Client: Which surface of the target does the binder cover?

Consultant: A patch of strands and an adjoining loop on bacterial large ribosomal subunit protein bL21. The binder is a helical miniprotein of 79 residues. Every structure and binding effect here is a computed estimate, not a measurement.

Client: The target sequence is: MYAVVVTGGKQYKVTEGDVLFVEKLDAEVDAAIELDNVLAISKDNGEFVVGKPVVEGAKVTAKVLKQGKAKKVVVFKYKPKKHYRKKQGHRQPYTKIQIEKINA

The starting binder is: DEFAEEVLEALQEMPIENAVFIVKFFLDMAKESGDKRIIRAVREAAKLLLRRAKKMGDEESEEYIEQLREILREVKKLQ

Predicted starting complex, target first:
Amino acid sequence: MYAVVVTGGKQYKVTEGDVLFVEKLDAEVDAAIELDNVLAISKDNGEFVVGKPVVEGAKVTAKVLKQGKAKKVVVFKYKPKKHYRKKQGHRQPYTKIQIEKINA
Amino acid sequence: DEFAEEVLEALQEMPIENAVFIVKFFLDMAKESGDKRIIRAVREAAKLLLRRAKKMGDEESEEYIEQLREILREVKKLQ
């Protein structure tokens, strides 16, 4: 069984047991969470459900494994304008989760 | 036929980013099952979103246009 969920404005295709890196969630490590913004489900029996905009009553439960930040990424596309430029280091915050159950 | 109409209706209410993701999700399912309802839904949804992406006319939309054209090529192979 697969589901499409949205969390932190990003989409993820998930199945039970998956380990994902998602946009930061405000939850403690080892906490159980529910992802209820479910857009689509593919069931093992061949049934398909699409939300309007969400699949009502569907929930995906997960466990928080880690709160972290990604490595810095530096991309040069244009030369910066001269003189005063503050150093920019950006590490995208993330939450590592493990999908426990898709409740459809 | 009814499934395709439900998919198109749902996608009209979504940001294009979410809609393209859903069409890719259904394309994967069509590849695995060969289900004609899903194949039709993917084809019609990709056409709708391609028209929508072309109307946006910005750099972000170019990536969606490329993805949607690839989806259409892939779904054609599933006949």

The first step is p.Phe21His. Binder Phe21, in helix 2, rests against target Val4, Gln11, Tyr12 and Lys13. How does this alter the interaction?

Consultant: The predicted interaction is greatly diminished, and no reliable binding arrangement emerges. A smaller, more polar ring probably suits this patch poorly. The starting design remains the baseline, which changes only when a step improves on it.

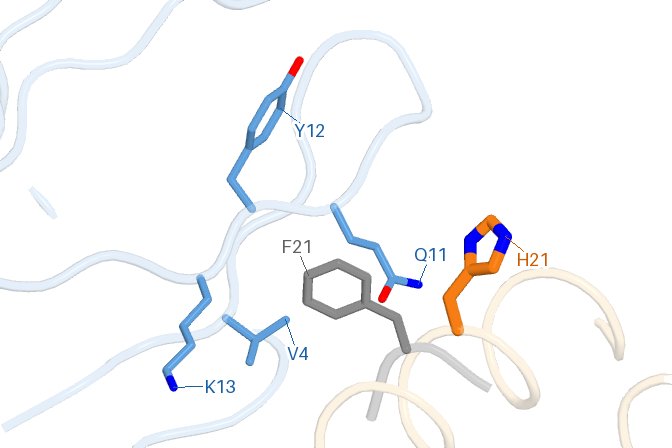
Binder p.Phe21His beside target Val4, Gln11, Tyr12 and Lys13, with the old side chain gray, the new one orange and target residues blue. Only one of the repeated predictions is pictured each time, with dashes for its possible hydrogen bonds; a bond that most other predictions lack is treated as absent in the text.

Client: Binder Asp28, also in helix 2, forms a salt bridge with target Lys13. Does p.Asp28Asn reduce affinity?

Consultant: Yes, predicted affinity drops. Asn28 finds no stable partner, although binder Phe26 gains contact with target Phe48. Asparagine has much the same shape without the charge, so the charge probably matters.

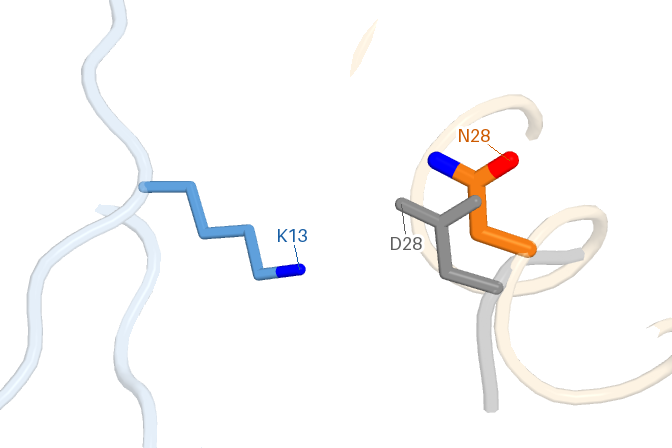
Binder p.Asp28Asn near target Lys13.

Client: Next is p.Glu17Arg + p.Asp28Ile. In helix 2, binder Glu17 lies against target Gln11, and Asp28 pairs with target Lys13. Does binding rise?

Consultant: No, modelled binding falls. Arg17 only brushes target Gly9 and Gln11, Ile28 only brushes Lys13, and binder Glu6 leaves target Lys52. Losing the salt bridge again is a plausible cause, but either mutation could contribute.

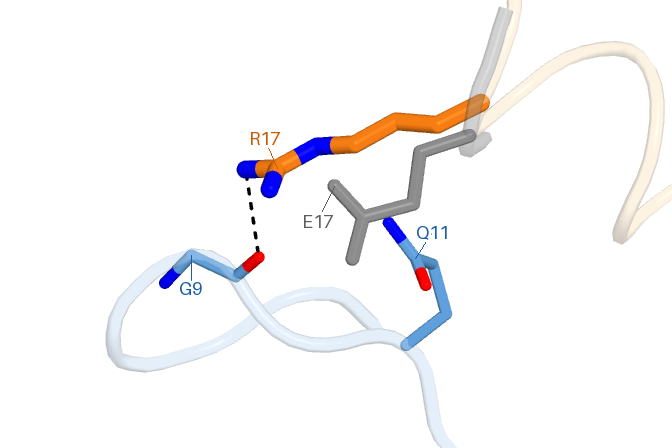
Binder p.Glu17Arg near target Gly9 and Gln11.

Client: Binder Phe26, in helix 2, sits against target Val50. Does p.Phe26Trp hurt binding?

Consultant: Yes, it is predicted to hurt badly, leaving no dependable placement on the target. The larger double ring may simply not fit.

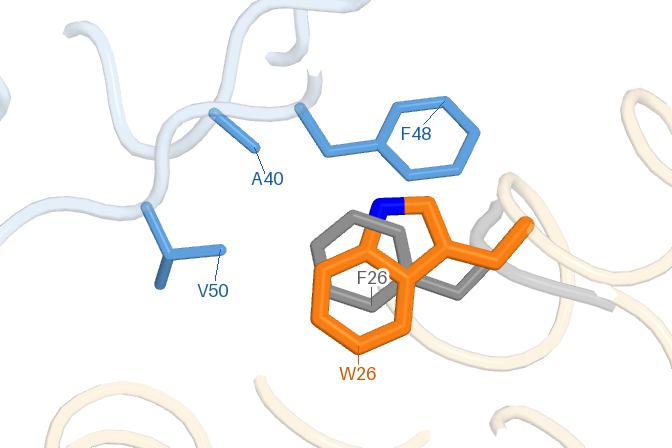
Binder p.Phe26Trp with target Ala40, Phe48 and Val50.

Client: Would skipping p.Phe21Met mean missing a better binder? It replaces the ring that meets target Val4, Gln11, Tyr12 and Lys13.

Consultant: No, expected binding declines sharply. Met21 reaches the same residues, so contacts alone do not explain the loss. Perhaps a flexible chain fits them less snugly.

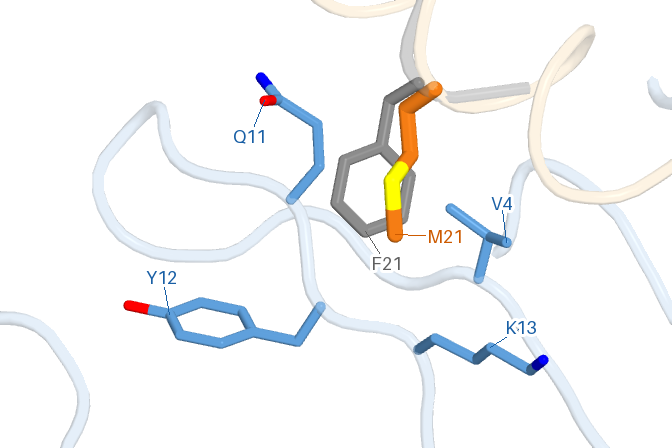
Binder p.Phe21Met with target Val4, Gln11, Tyr12 and Lys13.

Client: Binder Glu6, in helix 1, leans on target Lys52. What does p.Glu6Arg do to the interaction?

Consultant: It leaves the predicted interaction about the same. Arg6 merely grazes target Val50. Since reversing the charge is tolerated, the original contact probably contributes little.

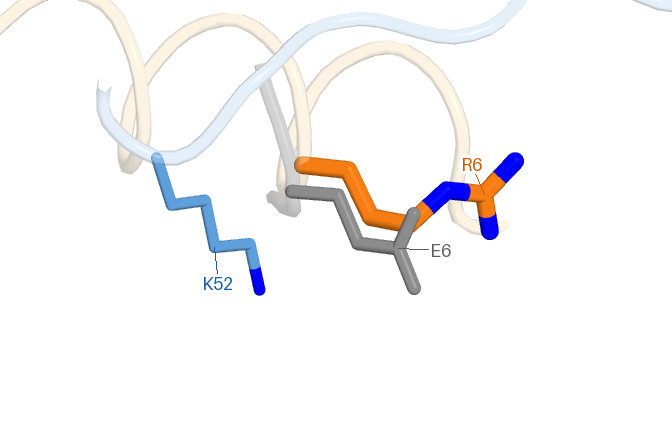
Binder p.Glu6Arg near target Lys52.

Client: Binder Ala10, in helix 1, lightly touches target Val50, Gly51 and Lys52. Does p.Ala10Gly reduce affinity?

Consultant: No, it raises predicted affinity and enters the baseline. Gly10 still skims Gly51 and Lys52, while binder Glu13 gains target Lys52 and Pro53, and binder Phe26 gains target Phe48. Glycine usually destabilizes a helix, but removing the methyl group may let this one settle against the target loop.

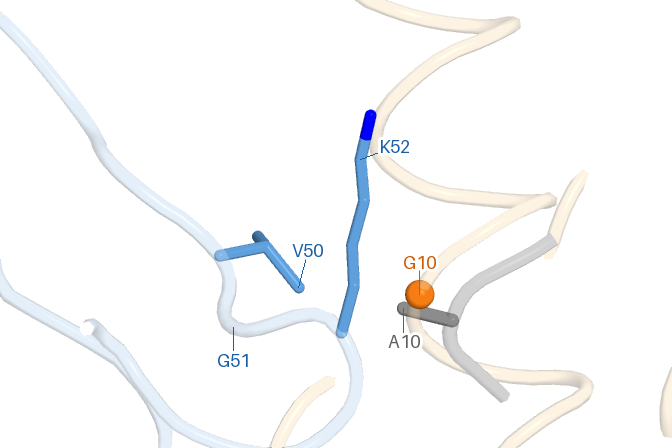
Binder p.Ala10Gly beside target Val50, Gly51 and Lys52.

Client: Now p.Ile22Val + p.Phe26Ile, both in helix 2. Binder Ile22 contacts target Val4, Leu39 and Ala40, and Phe26 contacts target Phe48 and Val50. Does binding rise?

Consultant: Yes, computed binding rises, and both join the baseline. Val22 keeps only Leu39, and Ile26 only Phe48. Binder Met14 gains target Gly51, binder Phe25 trades target Ile41 for Phe48, and binder Ile38 loses Phe48. Smaller hydrophobic side chains may seat the helix better, though neither mutation can be credited alone.

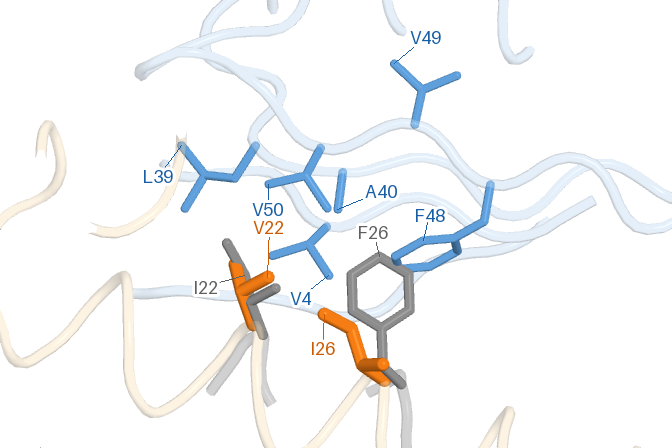
Binder p.Ile22Val + p.Phe26Ile with target Val4, Leu39, Ala40, Phe48, Val49 and Val50.

Client: Does p.Glu13Lys + p.Phe21Val hurt binding? Binder Glu13, in helix 1, meets target Lys52 and Pro53, while Phe21 now covers target Val4, Gln11 and Tyr12.

Consultant: No, predicted binding is essentially unchanged, so the baseline stands. Lys13 on the binder keeps both partners, while Val21 keeps only Gln11. Binder Val22 and Phe25 pick up target Ala40 and Ile41, respectively. That repacking, or the new lysine, might offset the missing ring, so phenylalanine is not indispensable in every setting.

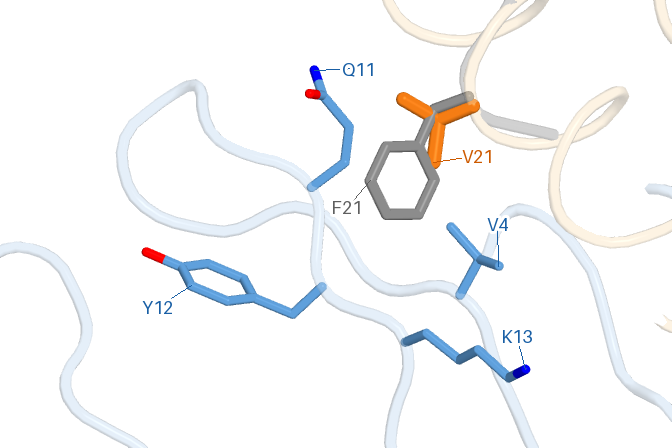
Binder p.Phe21Val with target Val4, Gln11, Tyr12 and Lys13.

Client: Binder Ile26 rests on target Phe48. Would leaving out p.Ile26Asp cost me a better binder?

Consultant: No, expected binding declines steeply, with no trustworthy docked arrangement. Burying a charge against this hydrophobic surface is probably costly, as it gives up water without gaining a partner.

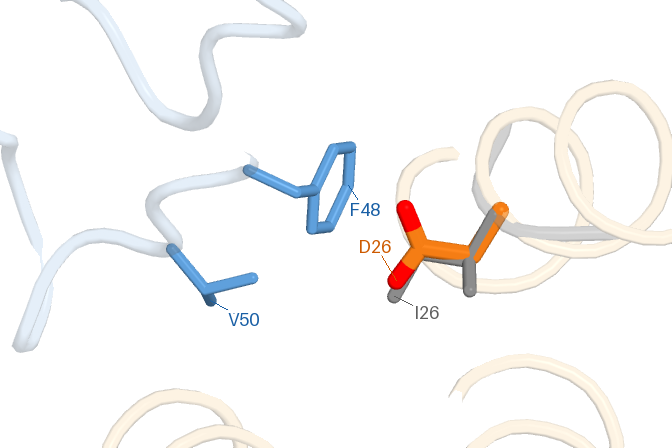
Binder p.Ile26Asp, laid onto the earlier design's pose, with target Phe48 and Val50.

Client: Binder Glu6 now only grazes target Lys52. How does p.Glu6Asp alter the interaction?

Consultant: The modelled interaction is about the same. Asp6 forms a salt bridge with Lys52, binder Phe25 gains target Ile41, and binder Met14 loses target Gly51. A charge pair at the rim, likely exposed to water, may be worth little.

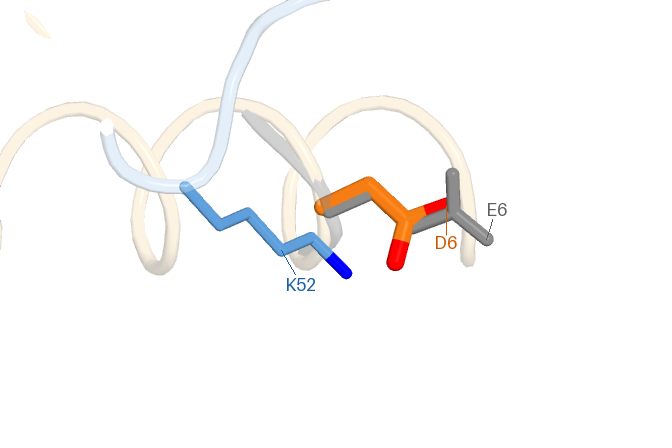
Binder p.Glu6Asp near target Lys52.

Client: Binder Val7, in helix 1, makes glancing contact with target Val50. Does p.Val7Ser reduce affinity?

Consultant: No, predicted affinity stays roughly as it is. Ser7 and binder Leu11 and Val22 settle against Val50, and Val22 also reaches target Ala40. However, binder Glu9 loses packing against target Lys52, and binder Phe25 loses target Phe48. Gains and losses may cancel.

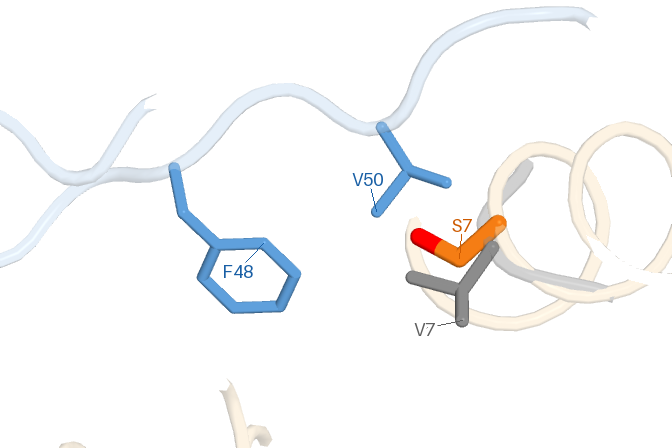
Binder p.Val7Ser with target Phe48 and Val50.

Client: Binder Val22 sits against target Leu39. Does binding rise after p.Val22Trp?

Consultant: No, predicted binding falls a long way, and no convincing complex forms. A site that accommodates isoleucine or valine probably lacks room for tryptophan.

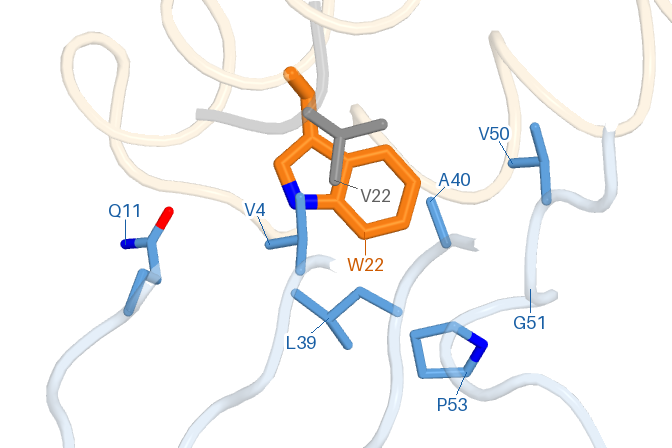
Binder p.Val22Trp amid target Val4, Gln11, Leu39, Ala40, Val50, Gly51 and Pro53.

Client: Binder Asn18, in helix 2, hydrogen-bonds to target Gln11 and touches target Leu39. Does p.Asn18Met hurt binding?

Consultant: Yes, it hurts modelled binding. Met18 contacts target Val6, Gln11 and Leu39, while binder Glu17 and Phe25 gain target Gln11 and Ile41, respectively. The hydrogen bond is gone, though, and the extra packing apparently cannot replace it.

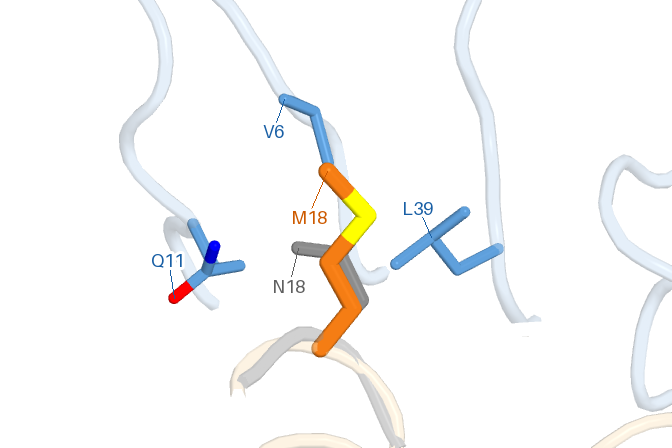
Binder p.Asn18Met with target Val6, Gln11 and Leu39.

Client: Consider p.Gly10Ser + p.Met29Gln. Binder Gly10 skims target Val50 through Pro53, and Met29, in helix 2, lies against target Ser42 and Phe48. Would dropping this pair mean missing a better binder?

Consultant: No, expected binding declines. Ser10 presses against Val50 and Lys52, and Gln29 keeps only Phe48. Binder Glu9 loses its salt bridge and packing with Lys52, and binder Met14 loses Gly51, though binder Phe25 gains target Ile41. Serine may crowd the loop, or glutamine may be too polar for Phe48; this step cannot separate them.

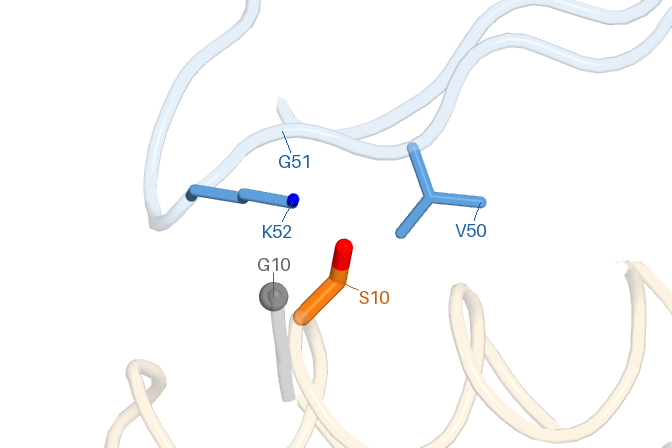
Binder p.Gly10Ser beside target Val50, Gly51 and Lys52.

Client: How does p.Val7Thr alter the interaction, given binder Val7's light touch on target Val50?

Consultant: The predicted interaction is essentially unaltered. Thr7 keeps that light touch, and binder Phe25 gains target Ile41. As with serine, a small polar group seems acceptable at this peripheral position.

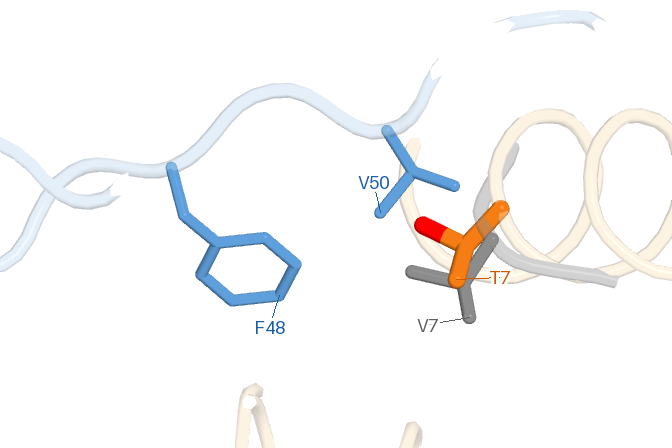
Binder p.Val7Thr with target Phe48 and Val50.

Client: Binder Phe3, early in helix 1, lies against target Phe48. Does p.Phe3Leu reduce affinity?

Consultant: No, it raises computed affinity and goes into the baseline. Leu3 holds on to Phe48, and binder Val7 now reaches it too. Binder Val22 gains target Val50, and binder Phe25 swaps Phe48 for target Ile41. The smaller side chain may let its neighbours fit more closely.

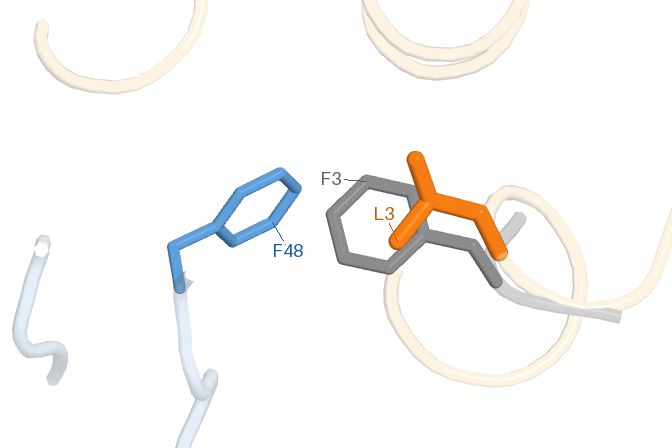
Binder p.Phe3Leu against target Phe48.

Client: Does binding rise after p.Glu17Asp + p.Phe21Leu? Binder Glu17 just brushes target Gln11, and Phe21 covers target Val4, Gln11, Tyr12 and Lys13.

Consultant: No, predicted binding falls sharply. Asp17 hydrogen-bonds to Gln11, and binder Asn18 gains packing there, but Leu21 loses Tyr12 and Lys13, and binder Met14 loses target Leu39. Removing the ring is a plausible cause, yet valine was tolerated in another pairing, and Asp17 could share the blame.

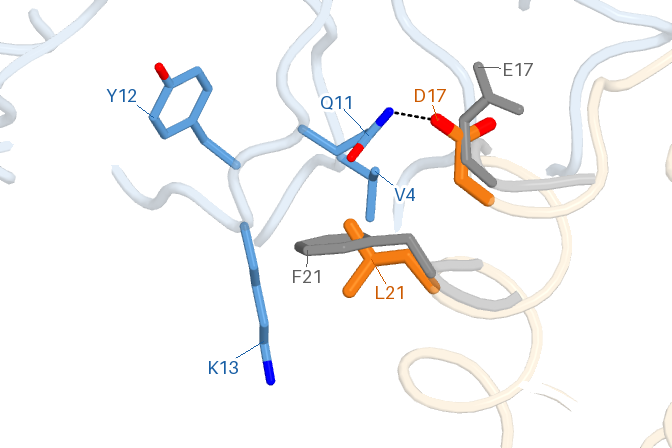
Binder p.Phe21Leu + p.Glu17Asp with target Val4, Gln11, Tyr12 and Lys13.

Client: Binder Glu6 still only grazes target Lys52. Does p.Glu6Gln hurt binding?

Consultant: No, modelled binding is essentially unchanged, and Gln6 grazes Lys52 likewise. Negative, positive and neutral side chains all fare similarly, suggesting this position matters little.

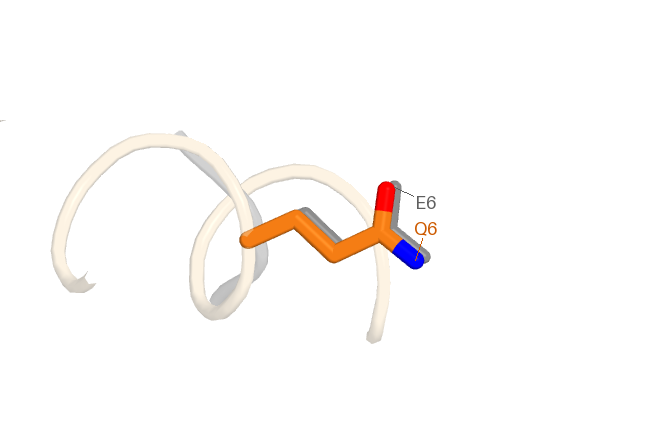
Binder p.Glu6Gln, with no target residue close enough to be drawn.

Client: Which design comes out best overall?

Consultant: The one carrying p.Phe3Leu + p.Ala10Gly + p.Ile22Val + p.Phe26Ile. It is predicted to bind far better than the starting design, with a confidently modelled interface.

Its sequence is: DELAEEVLEGLQEMPIENAVFVVKFILDMAKESGDKRIIRAVREAAKLLLRRAKKMGDEESEEYIEQLREILREVKKLQ

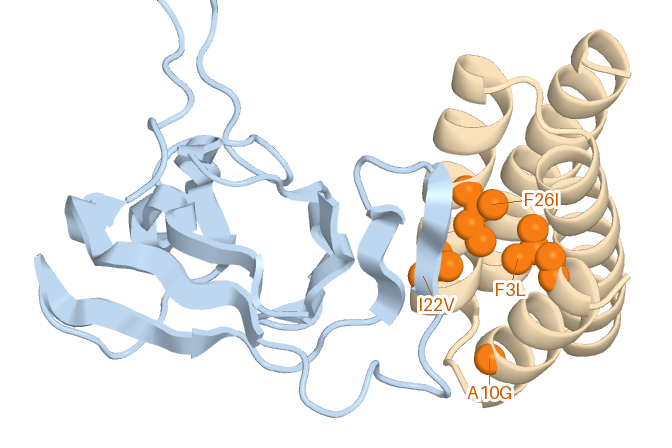
The whole final complex, with the target pale blue, the binder pale orange and side chains that differ from the start as orange spheres.

Client: What does this target want from a binder?

Consultant: The predictions favor a closely fitting hydrophobic face, carried mainly by helix 2. Binder Phe21 covers target Val4 and Gln11 through Lys13, and phenylalanine is the safest choice there, although valine passed alongside p.Glu13Lys. Binder Phe25 spans target Tyr2, Val4, Lys13 and Ala40 through Ser42, but no step tests replacing it.

Beside those rings, they favor modest aliphatic side chains. Binder Val22 meets target Leu39 and Val50, while binder Leu3 and Ile26 surround target Phe48 together with Val7, Met29 and helix 3's Ile38. Glycine at binder position 10 appears to leave room for the target loop, which binder Glu9, Glu13 and Met14 contact.

Among polar contacts, they favor keeping binder Asn18's hydrogen bond to target Gln11 and binder Asp28's salt bridge to target Lys13. Binder positions 6 and 7 tolerate the substitutions tried. The predictions argue against tryptophan at binder position 22 or 26, aspartate at 26, histidine or methionine at 21, and removing the charge at 28.